# Substitutions in a minibinder against an EfeO-type cupredoxin-like protein

Our target is an EfeO-type cupredoxin-like domain-containing protein from Alphaproteobacteria.

Target sequence: MTRRATMCSFPRLRASMLALSLSSALTIAADAAEVTYALTIANGRVPDNMRLIRVKQNDVVKLEWRTDKPLTVHLHGYDIEQELQPGTVTEMTFTARATGRFTVEPHIGRTPSGGHAHGDVLVTIEVYP

Starting binder sequence: MKERLRAFFRRALEKMREFEGGVPEDLRDNFEFLLELAEEEPGFTLENVRASLEMMRDMMEELIEEPEIEAGLREVLREQWEEMREFLEER

Folding the sequences together gives this model.
């Protein structure tokens, strides 16, 4: 089963406001769904209306990345790194087995002190049971 | 079980506040998120969060082994790690 999930329209709402229990008395079935998000990074940012992604546990999540500059992105928790290049759509795919709140951050090089430099959070992914 | 997990998450967050600068934001955020689920989501069960607990356990194992970790934080994380392992051994 494949579905293209709509971008979250309520970035300032608490996650619990859109809890699955609001729309149904039944627990959502464990069947895997496939959800796809097209994400464009420009000037180190993803558009505000696309920065919070909510999925259900066990969804197969496909992030299709586009970028204006070369960069490496890291999905925390699931520990997936992907190099992105302009002019190419790059797919980052994972099965959301772990519930939680996970960020995708860019690796933008080294600081003058020699440490690893990170840009601002690109997107936040929340995985619900 | 849910009440035991909720109490564990609360206690873990309280202890980690004492070492705020040494606790990775990812680990704290996940304890907070799981506490929210335990309090607010009817679908919260040990089984639904097992994979998240395993991920957090692995994060704590890496932190405990860091040579530069503050000794007090290491002991707190080791205690939390052991409690989490006990939950993960339950069915």

Every structure and binding effect we discuss is computed, and none has been measured.

## Trial 1: N48Q

The N48Q form of the binder is predicted to grip the target more tightly. Asn48, in the binder's third helix, rests against the target's Pro129 and hydrogen-bonds through its own backbone to Gln57. Glutamine keeps these contacts and adds a backbone hydrogen bond to the target's Thr99, so perhaps the longer side chain lets the helix settle more favorably. This variant becomes our working design.

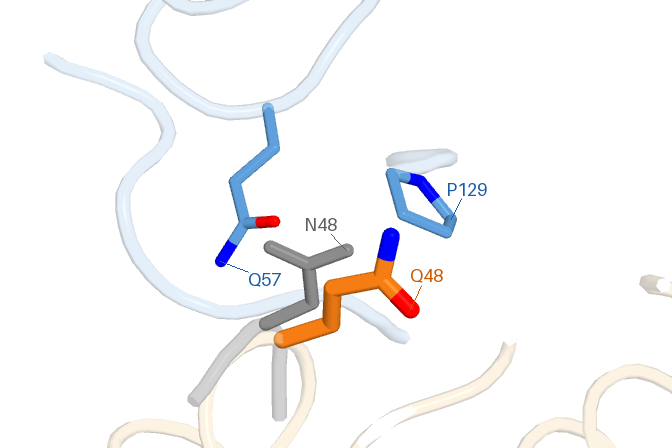
N48Q near the target's Gln57 and Pro129, with the old side chain gray, the new one orange and target residues blue. These views use one predicted model apiece and draw its polar contacts as dashes; only those that persist from model to model count as bonds in the text.

## Trial 2: M55E

For M55E, we compute much weaker binding. Met55, further along the binder's third helix, nestles against the target's Gly77, Tyr78, Ala98 and Phe102. Glutamate touches only His76, and the pose shifts. The binder's Asp29 gains a salt bridge to target Arg101, but its Asp26 and Asn30 lose their hydrogen bonds to the target. A charge probably sits poorly in this largely nonpolar patch, and we keep methionine.

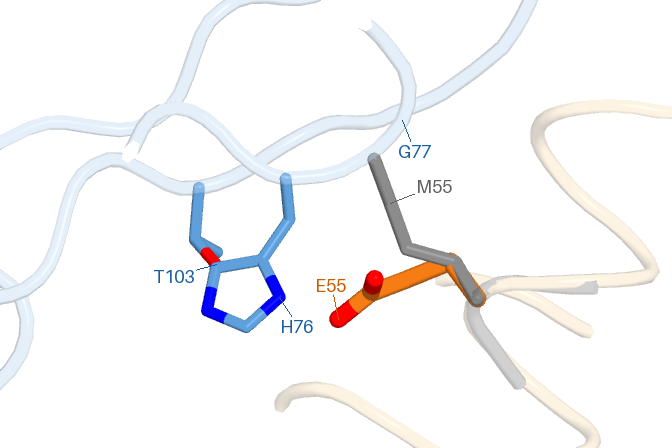
M55E, with the old binder laid onto the new pose and the target's His76, Gly77 and Thr103 drawn.

## Trial 3: D29W

The D29W substitution sharply reduces predicted affinity. Asp29, in the binder's second helix, only grazes the target's Arg101, whereas tryptophan lies against Gly100, Arg101 and Glu126. But the pose shifts: binder Phe33 trades Arg101 and Glu126 for Thr99, and binder Asp26 loses its hydrogen bond to target His76. The bulky ring seems to make its contacts at its neighbors' expense, so aspartate stays.

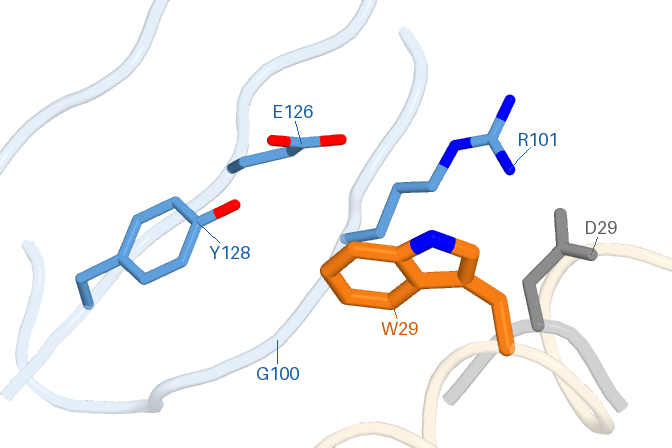
D29W beside the target's Gly100, Arg101, Glu126 and Tyr128.

## Trial 4: F33E

Predicted binding strength for F33E is far lower than for the working design. Phe33, in the binder's second helix, spreads across the target's strand residues Gly100, Arg101, Glu126, Val127 and Tyr128. With glutamate, the binder cannot be placed reliably, so we have no new contacts to inspect. Losing the broad ring and bringing a negative charge near Glu126 could both contribute. We keep phenylalanine.

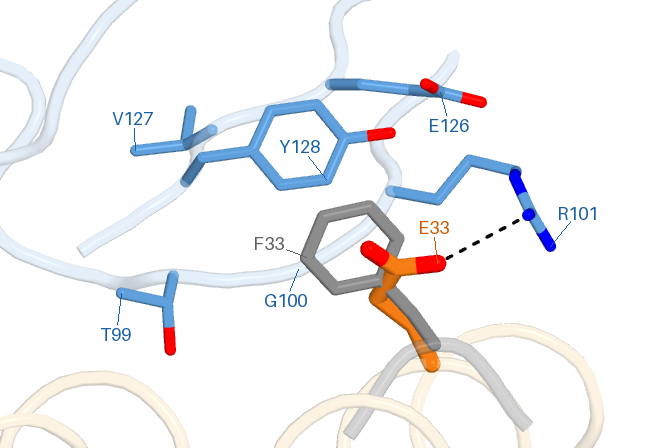
F33E with the target's Thr99, Gly100, Arg101, Glu126, Val127 and Tyr128.

## Trial 5: V49L

The V49L form is expected to hold the target less tightly. Valine and leucine at this third-helix position both just brush the target's Thr99. Next door, binder Gln48 loses its backbone hydrogen bond to that threonine. The larger side chain may nudge the helix while offering nothing in return, and valine remains.

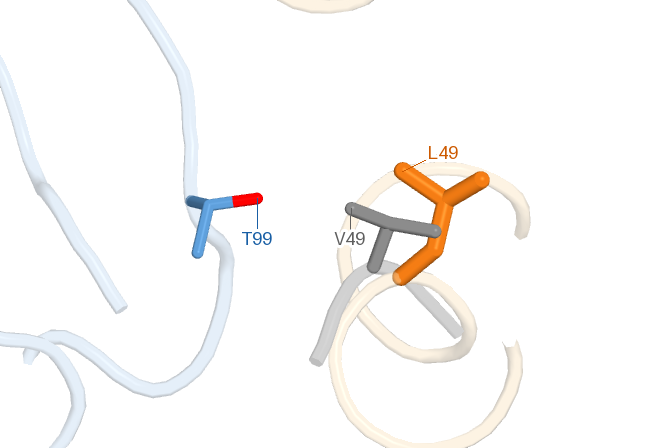
V49L next to the target's Thr99.

## Trial 6: L37F

The computed result for L37F is much weaker binding. Leu37, in the binder's second helix, leans on the target's Pro129, and so does phenylalanine. Binder Gln48 again loses its hydrogen bond to target Thr99. The rigid ring may fit less comfortably here, though these contacts hardly explain so large a drop. We stay with leucine.

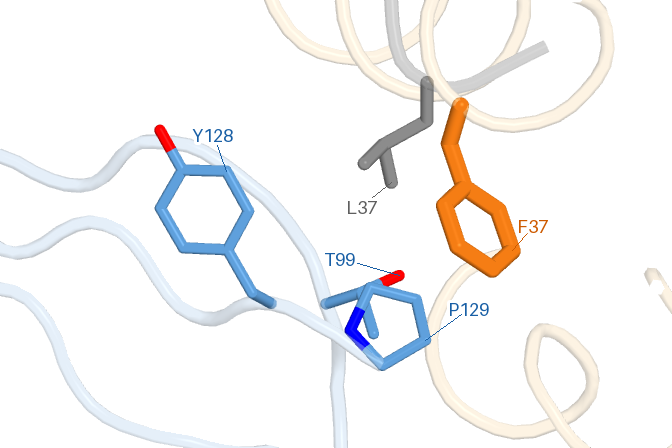
L37F near the target's Thr99, Tyr128 and Pro129.

## Trial 7: M55V

The M55V substitution lowers predicted affinity. Of methionine's partners on the target, valine keeps Gly77 and gives up Tyr78, Ala98 and Phe102. The salt bridge from binder Glu36 to target Arg101 also goes, as does the bond from binder Gln48 to target Thr99. Valine is nonpolar but apparently too short to fill the site, so methionine stays.

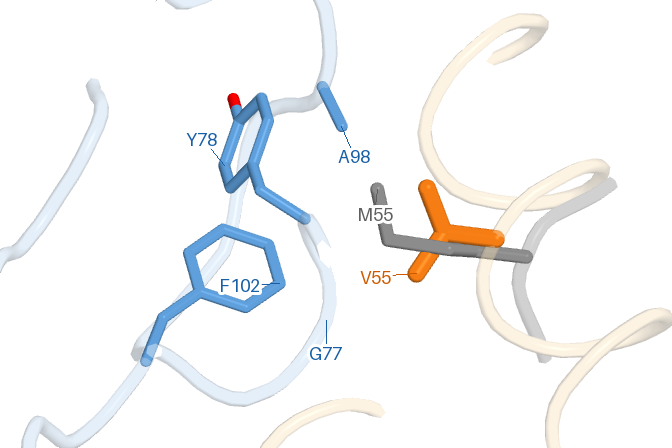
M55V with the target's Gly77, Tyr78, Ala98 and Phe102.

## Trial 8: F33V

Modelled binding for F33V falls far below that of the working design. Where the binder's phenylalanine covers the target's strands, valine leaves us without a trustworthy pose. Since valine is uncharged, charge alone is unlikely to explain the glutamate result; the size and flat face of the ring probably matter. Phe33 is retained.

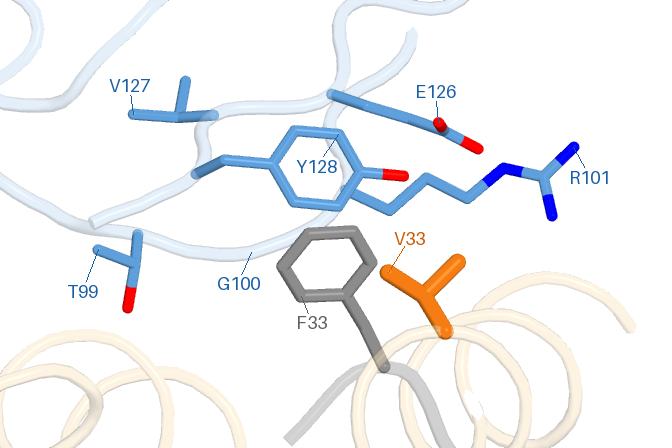
F33V with the target's Thr99, Gly100, Arg101, Glu126, Val127 and Tyr128.

## Trial 9: M55Q

The M55Q form is predicted to grip the target far less tightly. Glutamine is neutral and about as long as methionine, yet it only skims the target's Gly77, Tyr78, Ala98 and Phe102. Put this beside glutamate and valine, and we can infer that the site needs both reach and nonpolar character. Methionine, which we keep, supplies both.

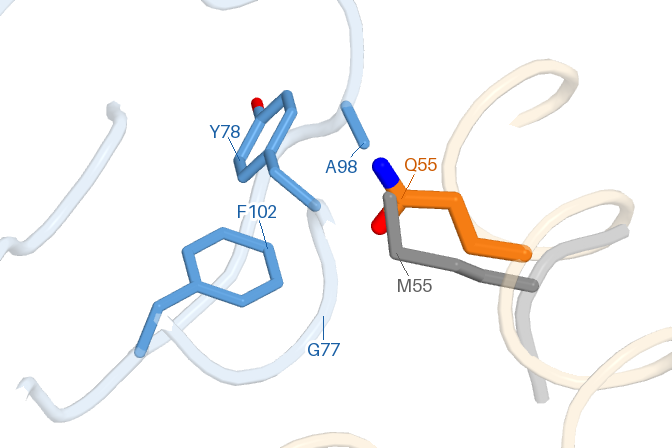
M55Q with the target's Gly77, Tyr78, Ala98 and Phe102.

## Trial 10: E36R

For E36R, we compute tighter binding. Glu36, in the binder's second helix, forms a salt bridge with the target's Arg101, while arginine makes no lasting contact with the target. Notice, though, that binder Asp29 now pairs with Arg101. Removing a competing acid may free that target side chain for a better-placed partner. Arg36 joins Gln48 in the working design.

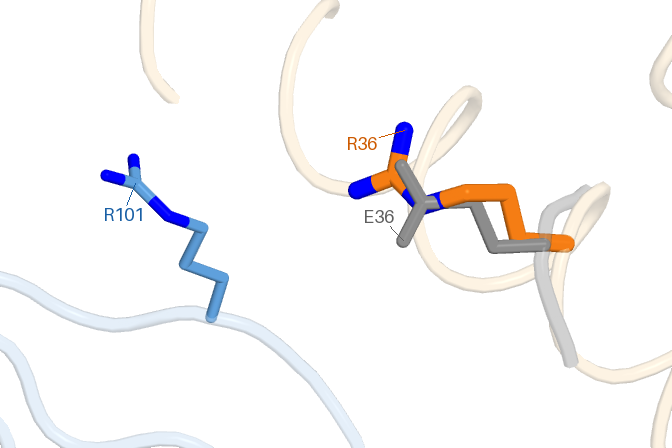
E36R near the target's Arg101.

## Trial 11: E41L

The E41L substitution is about neutral for predicted affinity. Glu41 sits in a binder loop with no persistent target contact, and leucine reaches the target's Pro129. Nonpolar contact with proline is chemically reasonable, but this one may be too peripheral to matter. We leave the working design as it is.

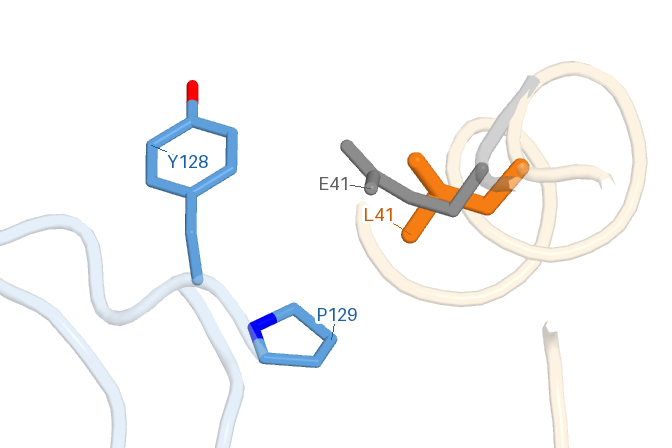
E41L near the target's Tyr128 and Pro129.

## Trial 12: S52L

Predicted binding strength for S52L is roughly level with the working design. Ser52, in the binder's third helix, hydrogen-bonds to the backbone and side chain of target Thr99; leucine instead presses against Thr99 and Gly100. Binder Asn30 gains contact with target Arg101, while the Asp29 salt bridge goes, along with the binder's contacts from Phe33 to Glu126 and from Ala51 to Arg97. Gains and losses appear to cancel, and serine stays.

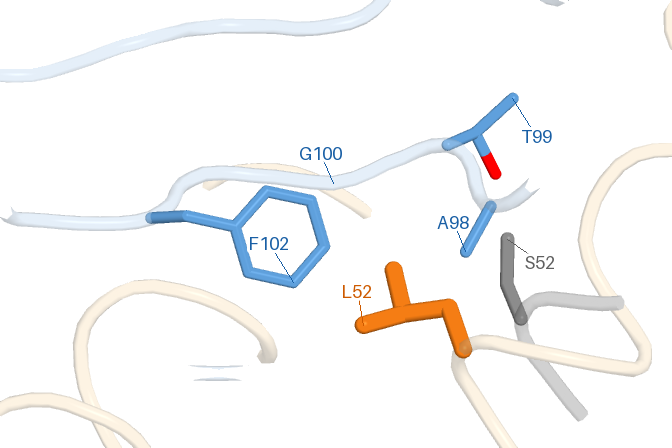
S52L with the target's Ala98, Thr99, Gly100 and Phe102.

## Trial 13: L34H

The L34H form is expected to hold the target more tightly. Leu34, in the binder's second helix, scarcely reaches the target's Thr99. Histidine sits against that threonine and hydrogen-bonds to both its backbone and its side chain, as a polar ring is well equipped to do. This seems to outweigh losing the Gln48 bond to Thr99 and the contacts of binder Asp26 and Ala51 with target His76 and Arg97, respectively. We carry His34 forward.

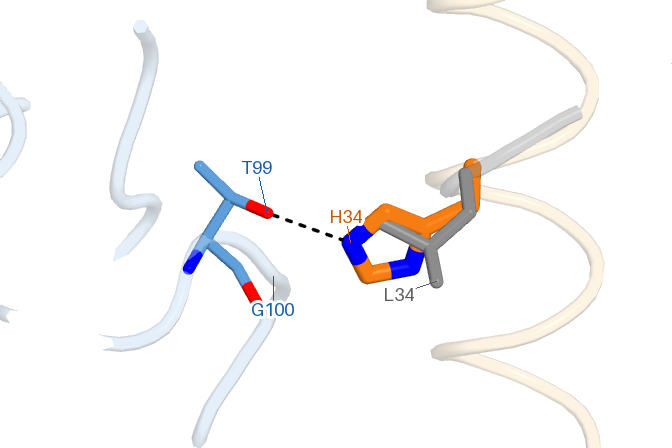
L34H beside the target's Thr99 and Gly100.

## Trial 14: V49T

The computed result for V49T is essentially unaltered binding. Threonine is close to valine in size and shape, and it likewise only grazes the target's Thr99. Recalling leucine, we might infer that size matters more than polarity at this binder position. Valine stays.

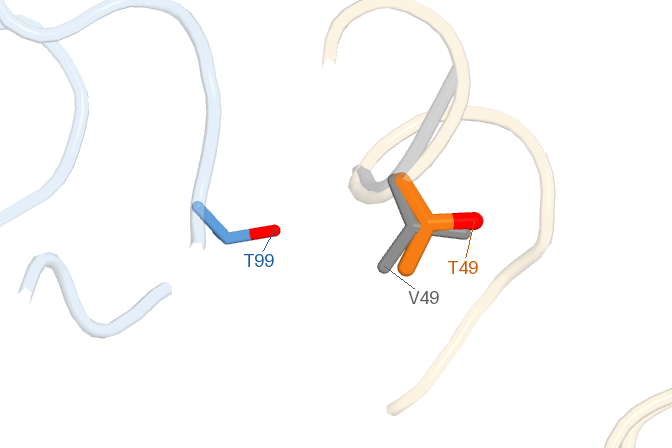
V49T next to the target's Thr99.

## Trial 15: F33E

The F33E substitution, now made alongside Arg36 and His34, greatly reduces predicted affinity. In this working design, the binder's Phe33 covers target Thr99, Gly100, Glu126 and Tyr128. With glutamate, the binder once more has no dependable placement. The added hydrogen bonds apparently cannot stand in for the ring, which we keep.

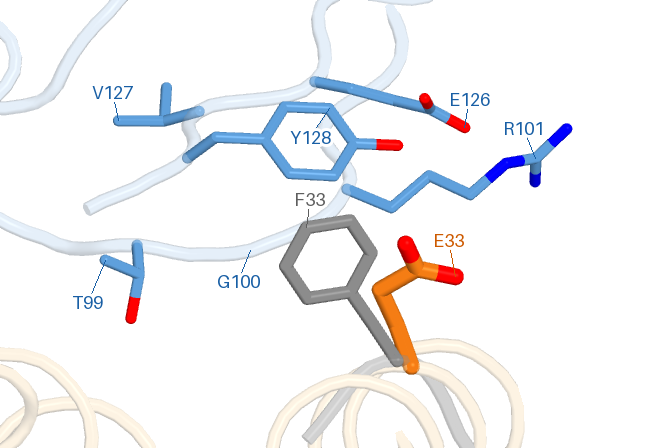
The F33E variant laid onto the earlier design's pose, with the target's Thr99, Gly100, Arg101, Glu126, Val127 and Tyr128.

## Trial 16: L37F

Modelled binding for L37F is lower than for the current working design, though the drop is milder than before. Both side chains again meet the target's Pro129, and this time binder Phe33 loses contact with target Glu126. In both backgrounds a contact elsewhere gives way, suggesting that the ring disturbs the surrounding fit. Leucine remains.

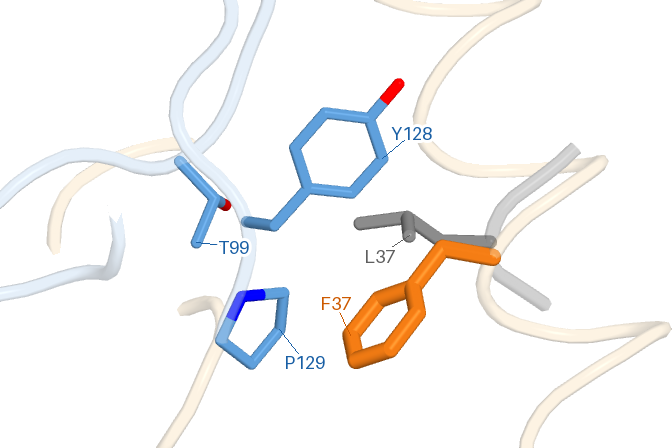
L37F near the target's Thr99, Tyr128 and Pro129.

## Trial 17: N30S

The N30S form is predicted to grip the target less tightly. Asn30, in the binder's second helix, hydrogen-bonds to the backbone of target Arg101, which the shorter serine hardly reaches. The pose shifts, breaking the bonds from binder His34 to Thr99 and from binder Gln48 to Gln57. The binder's Asp26 and Asp29 pick up contacts with Arg101, and its Glu41 with Pro129, apparently without compensating. Asparagine probably helps hold the helix in register, and we keep it.

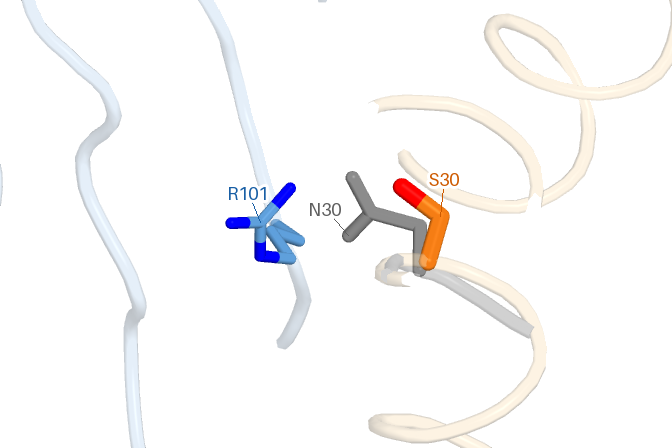
N30S, with the old binder laid onto the new pose and the target's Arg101 drawn.

## Trial 18: F33A

For F33A, we compute much weaker binding. Alanine leaves only a methyl group where the binder's ring meets target Thr99, Gly100, Glu126 and Tyr128, and no credible pose emerges. Alanine suits helices and carries no charge, so the missing ring is the likeliest cause. Phenylalanine stays.

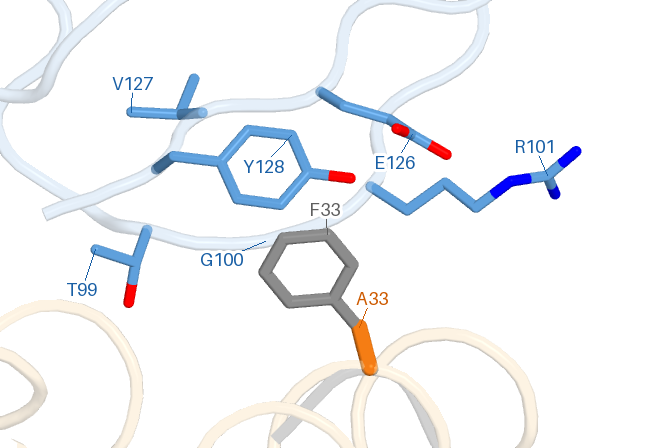
The F33A variant laid onto the earlier design's pose, with the target's Thr99, Gly100, Arg101, Glu126, Val127 and Tyr128.

## The resulting design

Our best design overall combines N48Q, E36R and L34H. It has a confidently modelled interface and is predicted to bind far better than the starting binder.

Final binder sequence: MKERLRAFFRRALEKMREFEGGVPEDLRDNFEFHLRLAEEEPGFTLEQVRASLEMMRDMMEELIEEPEIEAGLREVLREQWEEMREFLEER

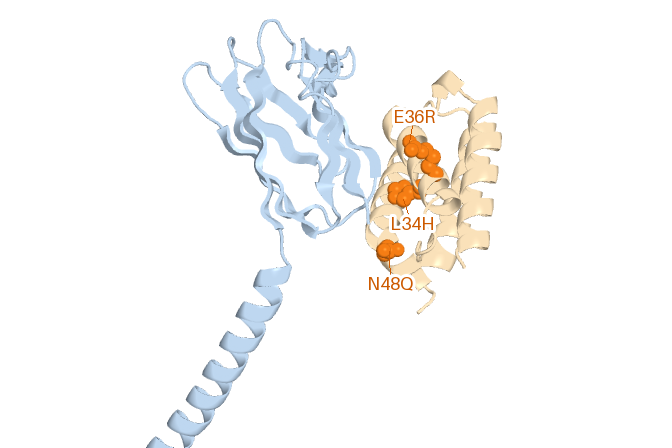
The whole final complex, with the target pale blue, the binder pale orange and the side chains that differ from the start as orange spheres.

## What this target wants from a binder

The predictions favor two nonpolar anchors on the binder. Phe33 lays a broad aromatic face over the target's Thr99, Gly100, Glu126 and Tyr128, and Met55 extends a long, flexible side chain to Gly77, Tyr78, Ala98 and Phe102. Beside them, binder Leu37 meets target Pro129, and binder Ala51 meets target Ala98.

Around those anchors, the predictions favor well-placed polar groups: binder His34 bonding to target Thr99, Asn30 to the backbone of target Arg101, and Asp29 pairing with that arginine's charge. They prefer arginine to glutamate at binder position 36, and glutamine to asparagine at 48, whose backbone bonds to target Gln57. There is some latitude, since the binder tolerates leucine at 41 or 52 and threonine at 49 without predicted gain.

They argue against small or acidic side chains at binder position 33, short or polar ones at 55, a shorter one at 30, and extra bulk at 29, 37 or 49. A new contact appears to help only when the rest of the interface stays well seated.